# Designing a minibinder against a BON domain-containing protein

The target is a BON domain-containing protein from Betaproteobacteria.

Target sequence: MAHQHGPGCQNRVSLKGSVTSVGIKVDDSIVTTRVKTALLSDADVKSLDIAVVTRNGEVQLSGFVDSQVQIDRANRLVEGVDGVSKVINELSIKK

Starting minibinder: GPENYIFPPPPDPDEVYDIGPYALLKRDGKWYFYDRDTNVALEITPSEAFIRRARRLAKKYRLA

The predicted pose of the binder on its target:
């Protein structure tokens, strides 16, 4: 089974042709938005406290969450998102 | 191919749930997750739980 099937989030996504890339780096912006959608879809992750930056499919997560469980959960959710090649987790636990 | 995302978000949405940096929009039976940082509105099929959460978050942001 090819891992490129990507069991990512439940959101069905499809891309328009090259027209949608005018003036913006479409792939990274789309990946960022997919990541934010996946994080918001999970009630256990405080997605609004997490900053997401994507460059060339590498996603950096930063911000403050309540626990290590939330850090691990966020990491796993983002790794499952279509278009994400690497996750750089810089989340910290809020005291 | 089928719409996956739009730029900018659809005009005159039927429902808007403003969550600060994000918004959940409904237009003509379709749902969009709008990211204000990227200005991308991603067409999604949200679960009922997602919609409830978006509605609750929008209420919190409106009151804050």
């Amino acid at each position: 089974m090819a891992h490129q099937h990507g069991p990512g989030c439940q959101n069905r996504v499809s891309l328009k042709g090259s027209v949608t890339s005018v003036g913006i780096k479409v792939d990274d912006s789309i990946v960022t938005t997919r990541v934010k959608t996946a994080l918001l879809s999970d009630a256990d992750v405080k997605s609004l406290d997490i900053a997401v930056v994507t460059r060339n499919g590498e996603v950096q997560l930063s911000g403050f969450v309540d626990s290590q469980v939330q850090i691990d959960r966020a990491n796993r959710l983002v790794e499952g998102v279509d278009g994400v090649s690497k996750v750089i987790n810089e989340l910290s636990i809020k005291k | 191919g089928p719409e996956n995302y739009i730029f900018p978000p659809p005009p005159d949405p039927d429902e808007v749930y403003d969550i600060g940096p994000y918004a959940l929009l409904k237009r003509d039976g379709k749902w969009y997750f709008y990211d204000r940082d990227t200005n991308v509105a991603l067409e999604i099929t949200p679960s009922e739980a997602f919609i409830r959460r978006a509605r609750r978050l929008a209420k919190k942001y409106r009151l804050a």

Structures and outcomes alike were computed: each complex was predicted and then judged at its binding interface, and nothing here was measured.

## The helix beside target Leu40

The first variant changed two positions on the binder's helix, F50V and R53F, with the starting design as the template. It underperformed the template in silico, so the starting design was kept. Phe50 had lain against target Leu40 and Ser41; Val50 reached only Ser41. Arg53 had hydrogen-bonded to the backbone of target Leu40 and rested on Ala43, whereas Phe53 sat against Leu40 and Lys46 without that hydrogen bond. The smaller valine probably filled less of the space near Leu40, but the two changes came together and their effects cannot be separated.

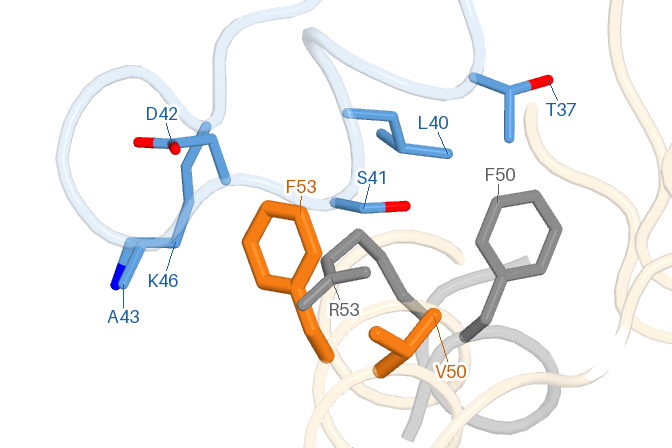
Close-up of F50V and R53F, with the old side chains gray, the new ones orange, and target residues Thr37, Leu40, Ser41, Asp42, Ala43 and Lys46 blue. Each close-up shows one of several predicted models, with close polar atoms joined by dashes; the description keeps to bonds found in a majority of the models.

## The loop at target Ser29 and Thr33

The next variant carried a single change, T38H, in a binder loop. It underperformed in silico, and the template stayed as it was. Thr38 had touched target Ser29 and Thr32 and hydrogen-bonded to Thr33. His38 still touched Ser29 and Thr32 but lost the hydrogen bond, and the whole binder shifted in its predicted placement. A bulkier, aromatic side chain may simply have been harder to fit here.

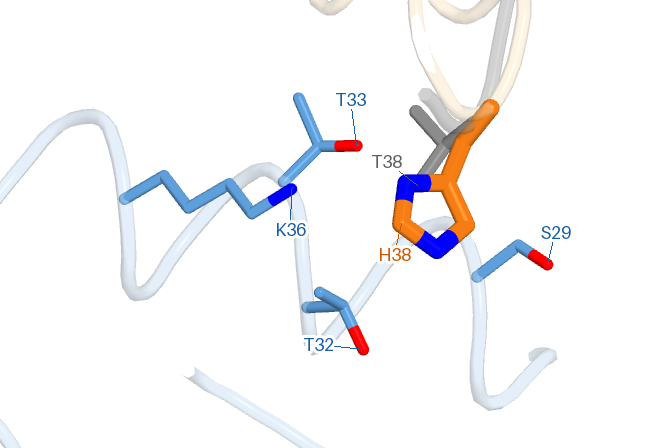
Close-up of T38H, with the old binder laid onto the new pose and target residues Ser29, Thr32, Thr33 and Lys36 in blue.

## Back to the helix, then outward to the strands

F50M was then tried alone on the helix. It performed on a par with the template in silico, and was not carried forward. Met50 kept both of Phe50's partners, target Leu40 and Ser41. Methionine is also large and hydrophobic, which probably explains why it could stand in for phenylalanine.

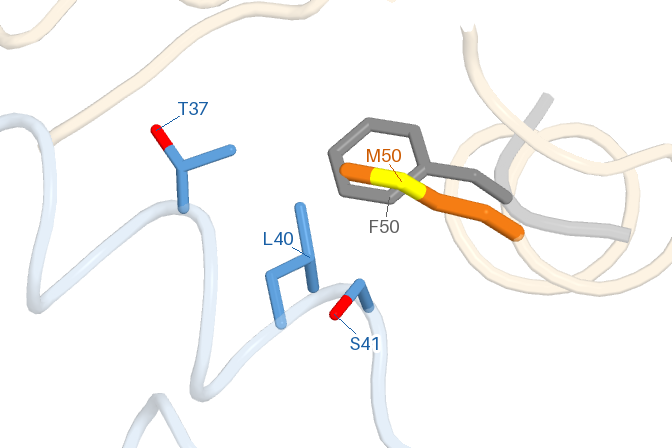
Close-up of F50M, showing the old side chain in gray, the new one in orange and target residues Thr37, Leu40 and Ser41 in blue.

The same F50M change returned in a variant that also carried F7Y, on the first strand, and Y22Q, on the third. This one outperformed the template in silico and replaced it. Residue 7 had no lasting contact with the target before or after. Tyr22 had lain against target Lys36 and Leu48; Gln22 only grazed those two and Leu40. Met50 again covered Leu40 and Ser41, Ile19 gained contact with Leu40, and Asp35 lost a hydrogen bond to Thr33. Since F50M alone had made no difference, the gain seems to need F7Y, Y22Q or the combination, and the contacts do not say which.

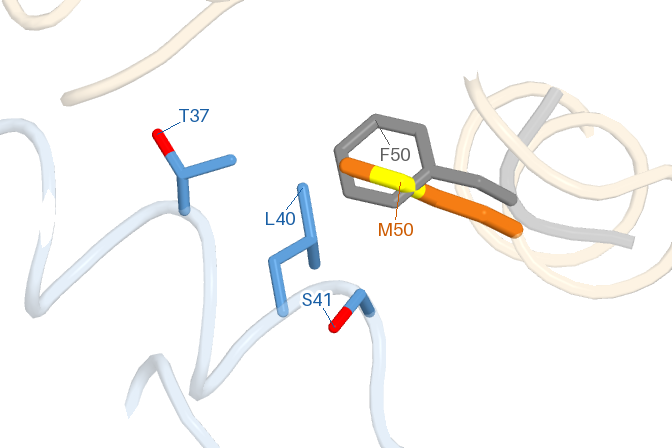
Close-up of F50M in the variant that also carried F7Y and Y22Q, with target residues Thr37, Leu40 and Ser41 in blue.

With that new template, three changes were made together: Y5F on the first strand, I44V in a loop and R53L on the helix. The variant underperformed in silico and was set aside. Phe5 stayed against target Ile30, as Tyr5 had. Val44 made only slight contact with Thr37, which Ile44 had covered more fully. Arg53 had hydrogen-bonded to the backbone of target Leu40 and Asp42 and touched Ala43; Leu53 met Val45 instead. Phe33 also lost its contact with Thr33. Leucine cannot replace arginine's hydrogen bonds, a plausible part of the loss, though no single change can be blamed.

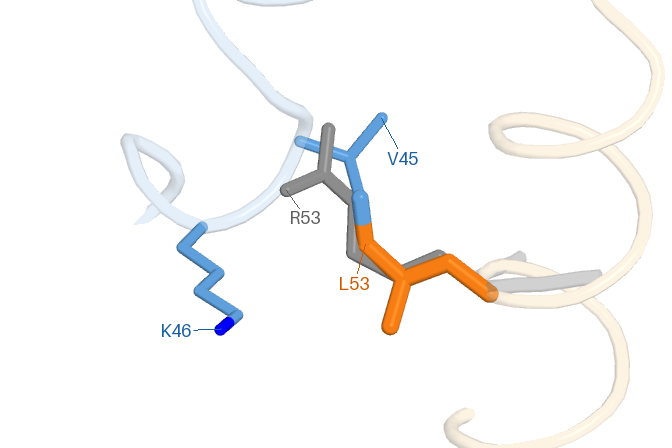
Close-up of R53L, with the old binder laid onto the new pose and target residues Val45 and Lys46 in blue.

Another triple variant combined Y5L on the first strand, L42A on the fifth and M50E on the helix. It underperformed by a wide margin in silico, leaving the template unchanged. In the template, Tyr5 lay against target Ile30, Leu42 against Thr33 and Arg34, and Met50 against Leu40 and Ser41. With the changes, the prediction no longer settled on a trustworthy placement, so the new contacts cannot be read. Introducing a charge beside hydrophobic Leu40 may have contributed, but the three changes were never separated.

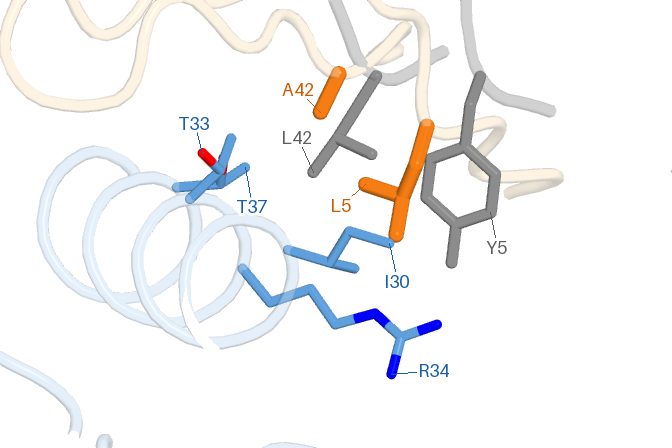
Close-up of Y5L and L42A, with the old side chains gray, the new ones orange, and target residues Ile30, Thr33, Arg34 and Thr37 blue.

## The strand and loop facing target Lys36

F33M and D35N, both on the fourth strand, came next as a pair. The pair underperformed by a wide margin in silico, and the template was retained. Phe33 had spanned target Thr33, Lys36, Thr37 and Leu40; Met33 kept only Thr33 and Thr37. Asp35 had formed a salt bridge with Lys36 and touched Thr33, while Asn35 kept only the contact with Thr33. Val40, nearby on the fifth strand, lost Ser29 and Thr33. Asparagine has no charge to pair with the lysine, which may explain part of the drop.

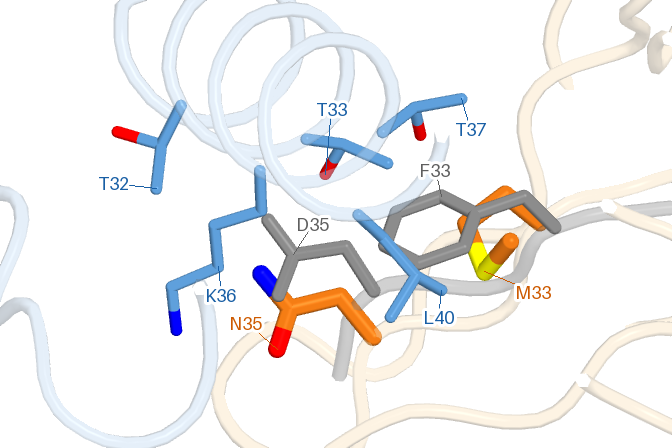
Close-up of F33M and D35N, with the old side chains gray, the new ones orange, and target residues Thr32, Thr33, Lys36, Thr37 and Leu40 blue.

The following variant joined I19V, in a loop, to D35E on the fourth strand and D37E in the loop after it. In silico it fell far short of the template, which was kept. Ile19 had rested on target Leu40 and Leu48, and both aspartates had formed salt bridges with Lys36. The changed binder had no reliable predicted placement, so its contacts are unknown. Glutamate keeps the negative charge, so loss of charge cannot be the reason; its extra length may have suited the site less well, or the smaller Val19 may have mattered.

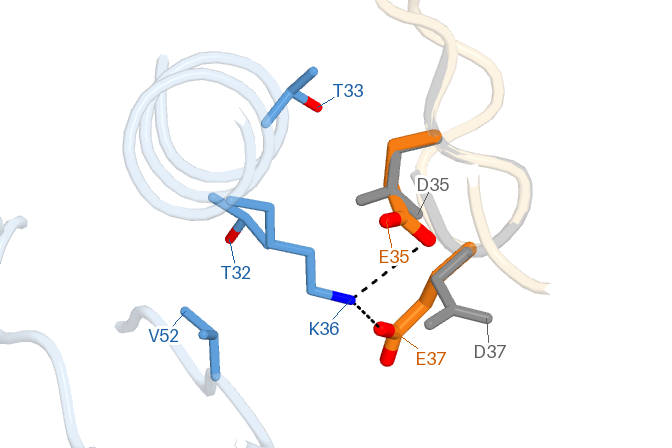
Close-up of D35E and D37E, with the old side chains gray, the new ones orange, and target residues Thr32, Thr33, Lys36 and Val52 blue.

## The hydrophobic edge at target Leu48

L57M, farther along the helix, was tested by itself. It underperformed in silico and was not adopted. Leu57 had made only light contact with target Leu40 and Leu48. Met57 lay more firmly against Leu48 but no longer reached Leu40, and Arg53 lost its contact with Ala43. The firmer contact evidently did not compensate, and the contacts give no clear reason for the result.

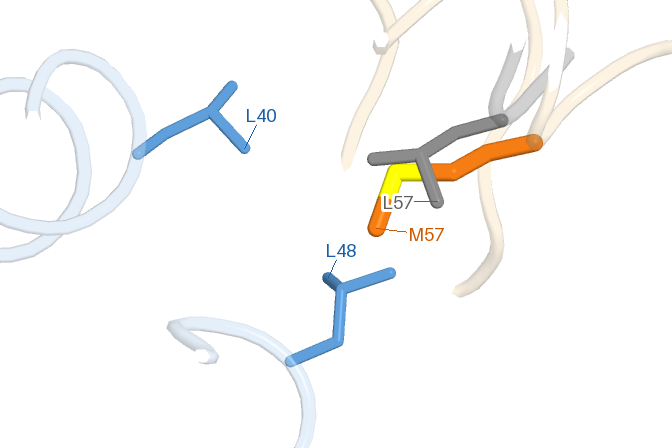
Close-up of L57M, showing the old side chain in gray, the new one in orange and target residues Leu40 and Leu48 in blue.

At the neighboring loop position, I19T was also a lone change. It too underperformed in silico, and the template stood. Ile19 had packed against target Leu40 and Leu48, but Thr19 made only a slight contact with Leu48, and the binder's placement shifted. Threonine is smaller and more polar than isoleucine, which probably suits this pair of leucines less well.

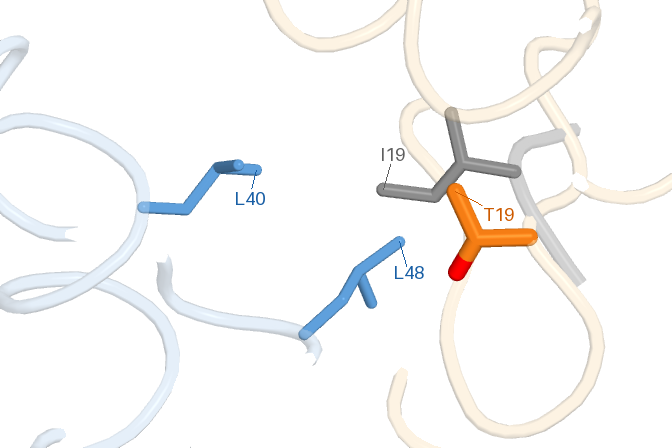
Close-up of I19T, showing the old side chain in gray, the new one in orange and target residues Leu40 and Leu48 in blue.

## The N-terminal loop, together with distant positions

One variant combined E3D in the N-terminal loop, D37Q in the loop near Lys36 and L57V on the helix. It underperformed in silico, so nothing was carried forward. Residue 3 had no lasting target contact either way. Asp37's salt bridge with target Lys36 became a hydrogen bond from Gln37. Val57 only grazed Leu48, where Leu57 had lightly touched Leu40 as well, and Arg53 lost Ala43. Replacing a charged partner of lysine with a neutral one may have weakened the predicted interface, but the changes remain entangled.

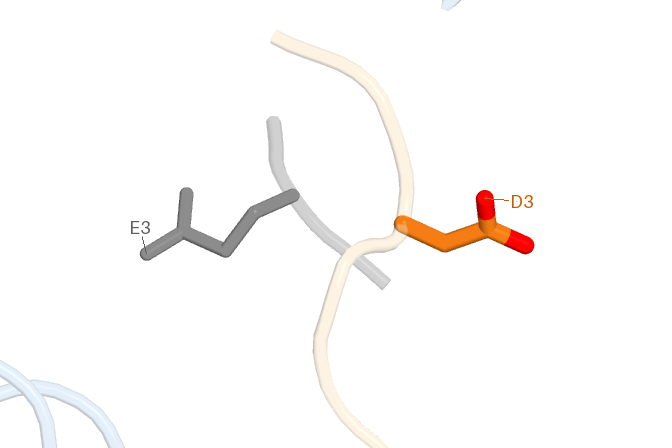
Close-up of E3D, with the old binder laid onto the new pose and no target residue close enough to be drawn.

E3Q was then paired with I44A, a loop change on the side facing target Thr37. This variant underperformed in silico, and the template held. Gln3 gained faint contacts with Arg34 and Asp82. Ala44 only brushed Thr37 and Ser41, where Ile44 had lain against Thr37. Asp35 gained a hydrogen bond to Thr33, but Phe33 lost Thr33 and Lys36, and Met50 lost Ser41. Alanine's small side chain probably left the area near Thr37 less well filled, though E3Q may also have played a part.

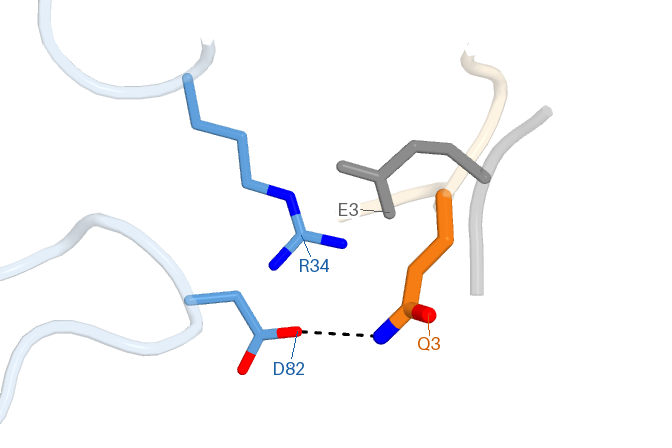
Close-up of E3Q, showing the old side chain in gray, the new one in orange and target residues Arg34 and Asp82 in blue.

## Positions away from the contacts

Y7T, on the first strand, and D12N, in the loop beyond it, were changed together. The variant outperformed the template in silico and took its place. Neither residue had a lasting target contact before or after, so the contacts do not explain the gain, nor can it be assigned to one change.

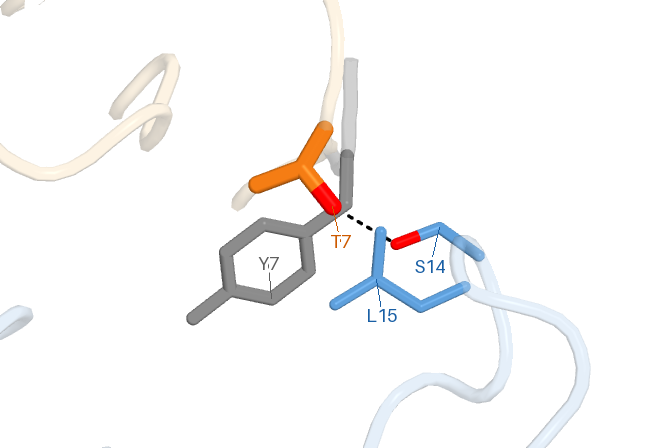
Close-up of Y7T, with the old binder laid onto the new pose and target residues Ser14 and Leu15 in blue.

R62A, near the end of the helix, was a single change to the new template. It matched the template in silico and was not carried forward. Neither Arg62 nor Ala62 had a lasting contact with the target, which is consistent with the flat result.

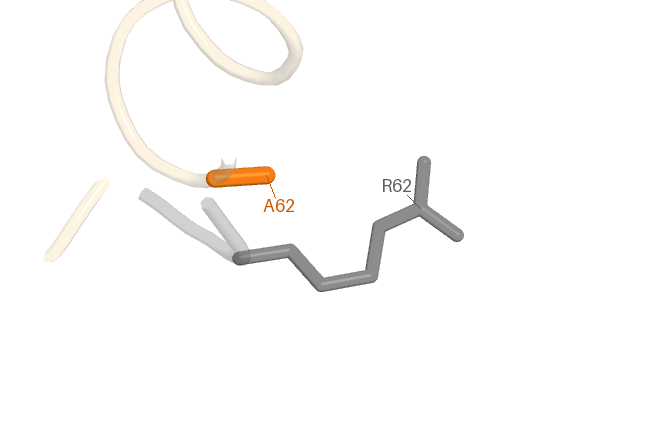
Close-up of R62A, with the old side chain gray, the new one orange and no target residue close enough to be drawn.

## The polar loop revisited

T38Q returned to the loop by target Ser29. In silico, it was level with the template, which remained in use. Thr38's hydrogen bond to Thr33 gave way to one between Gln38 and Ser29, while contacts with Ser29 and Thr32 persisted. Asp35 also gained a hydrogen bond to Thr33. One polar side chain replacing another, with a new hydrogen bond for the old, may explain the even outcome.

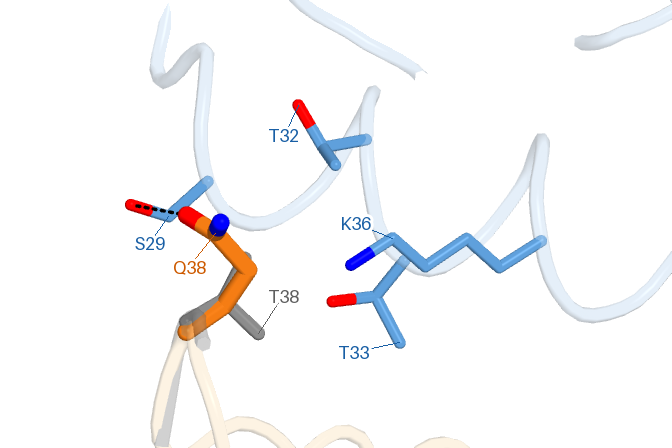
Close-up of T38Q, showing the old side chain in gray, the new one in orange and target residues Ser29, Thr32, Thr33 and Lys36 in blue.

T38S was next combined with F33I on the fourth strand and R53K on the helix. The combination underperformed by a wide margin in silico and was dropped. Phe33 had covered target Thr33, Lys36, Thr37 and Leu40, but Ile33 kept only Thr37. Ser38 retained Ser29 and the hydrogen bond to Thr33, losing Thr32. Lys53 hydrogen-bonded to the backbone of Leu39, Leu40, Asp42 and Val45, more than Arg53 had managed, yet the binder's placement shifted. Losing the broad aromatic ring at position 33 is a likely contributor, not an isolated cause.

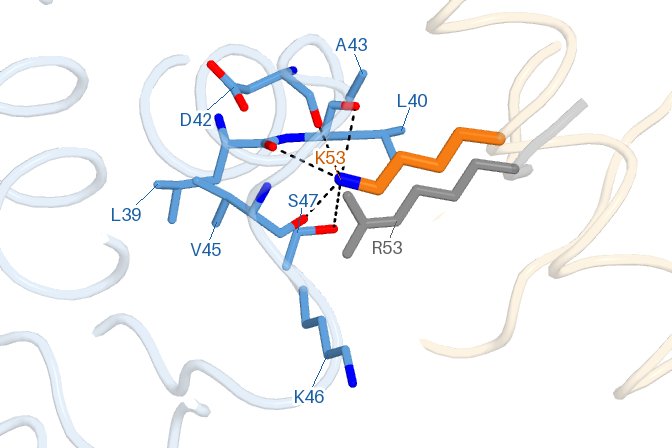
Close-up of R53K, with the old side chain gray, the new one orange, and target residues Leu39, Leu40, Asp42, Ala43, Val45, Lys46 and Ser47 blue.

## The proline-rich loop

P8G altered the loop just after the first strand. It outperformed the template in silico and became the new one. Neither Pro8 nor Gly8 had a lasting target contact, so the interface offers no direct explanation. Glycine is more flexible than proline, which might have helped the loop settle, but that is only a possibility.

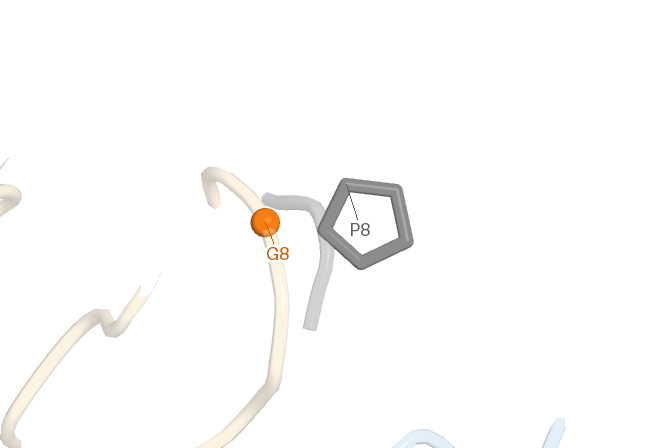
Close-up of P8G, with the old side chain gray, the new one orange and no target residue close enough to be drawn.

That last template was the best design overall. It differs from the start by F7T, P8G, D12N, Y22Q and F50M, and outperformed it by a wide margin in silico.

Final design: GPENYITGPPPNPDEVYDIGPQALLKRDGKWYFYDRDTNVALEITPSEAMIRRARRLAKKYRLA

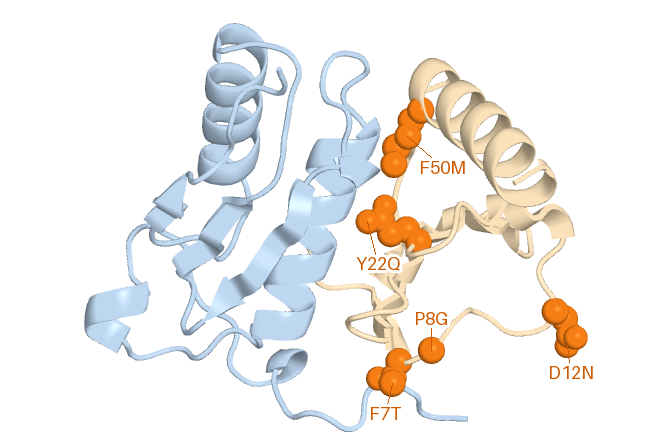
The whole final complex, with the target pale blue, the binder pale orange, and the side chains that differ from the start shown as orange spheres.

## What this target wants from a binder

The predictions favor a large hydrophobic side chain at position 50, against target Leu40 and Ser41: phenylalanine and methionine served equally well when compared directly. Isoleucine at position 19 suits Leu40 and Leu48 better than threonine does. Phe33, spanning Thr33 to Leu40, also looks worth keeping, although its replacements were tested only alongside other changes. The same caution applies to Tyr5 against Ile30, Leu42 against Thr33 and Arg34, and Ile44 against Thr37.

Around target Lys36, the favored choice is aspartate at both 35 and 37. Neutral or longer replacements appeared only in variants that lost ground, always with other changes present. At position 38, a small or flexible polar residue is favored: threonine and glutamine were equivalent, and histidine was worse. Arg53 is best kept for its hydrogen bond to the backbone of Leu40, though its role was never isolated. Leu57 is also best left alone, since methionine there was worse despite firmer contact with Leu48.

The choices to avoid are shrinking the hydrophobic contacts, placing a charge near Leu40, and giving up the negative charges facing Lys36. Positions without direct contact still deserve attention: changes at 7, 8 and 12 accompanied predicted gains that the contacts cannot explain.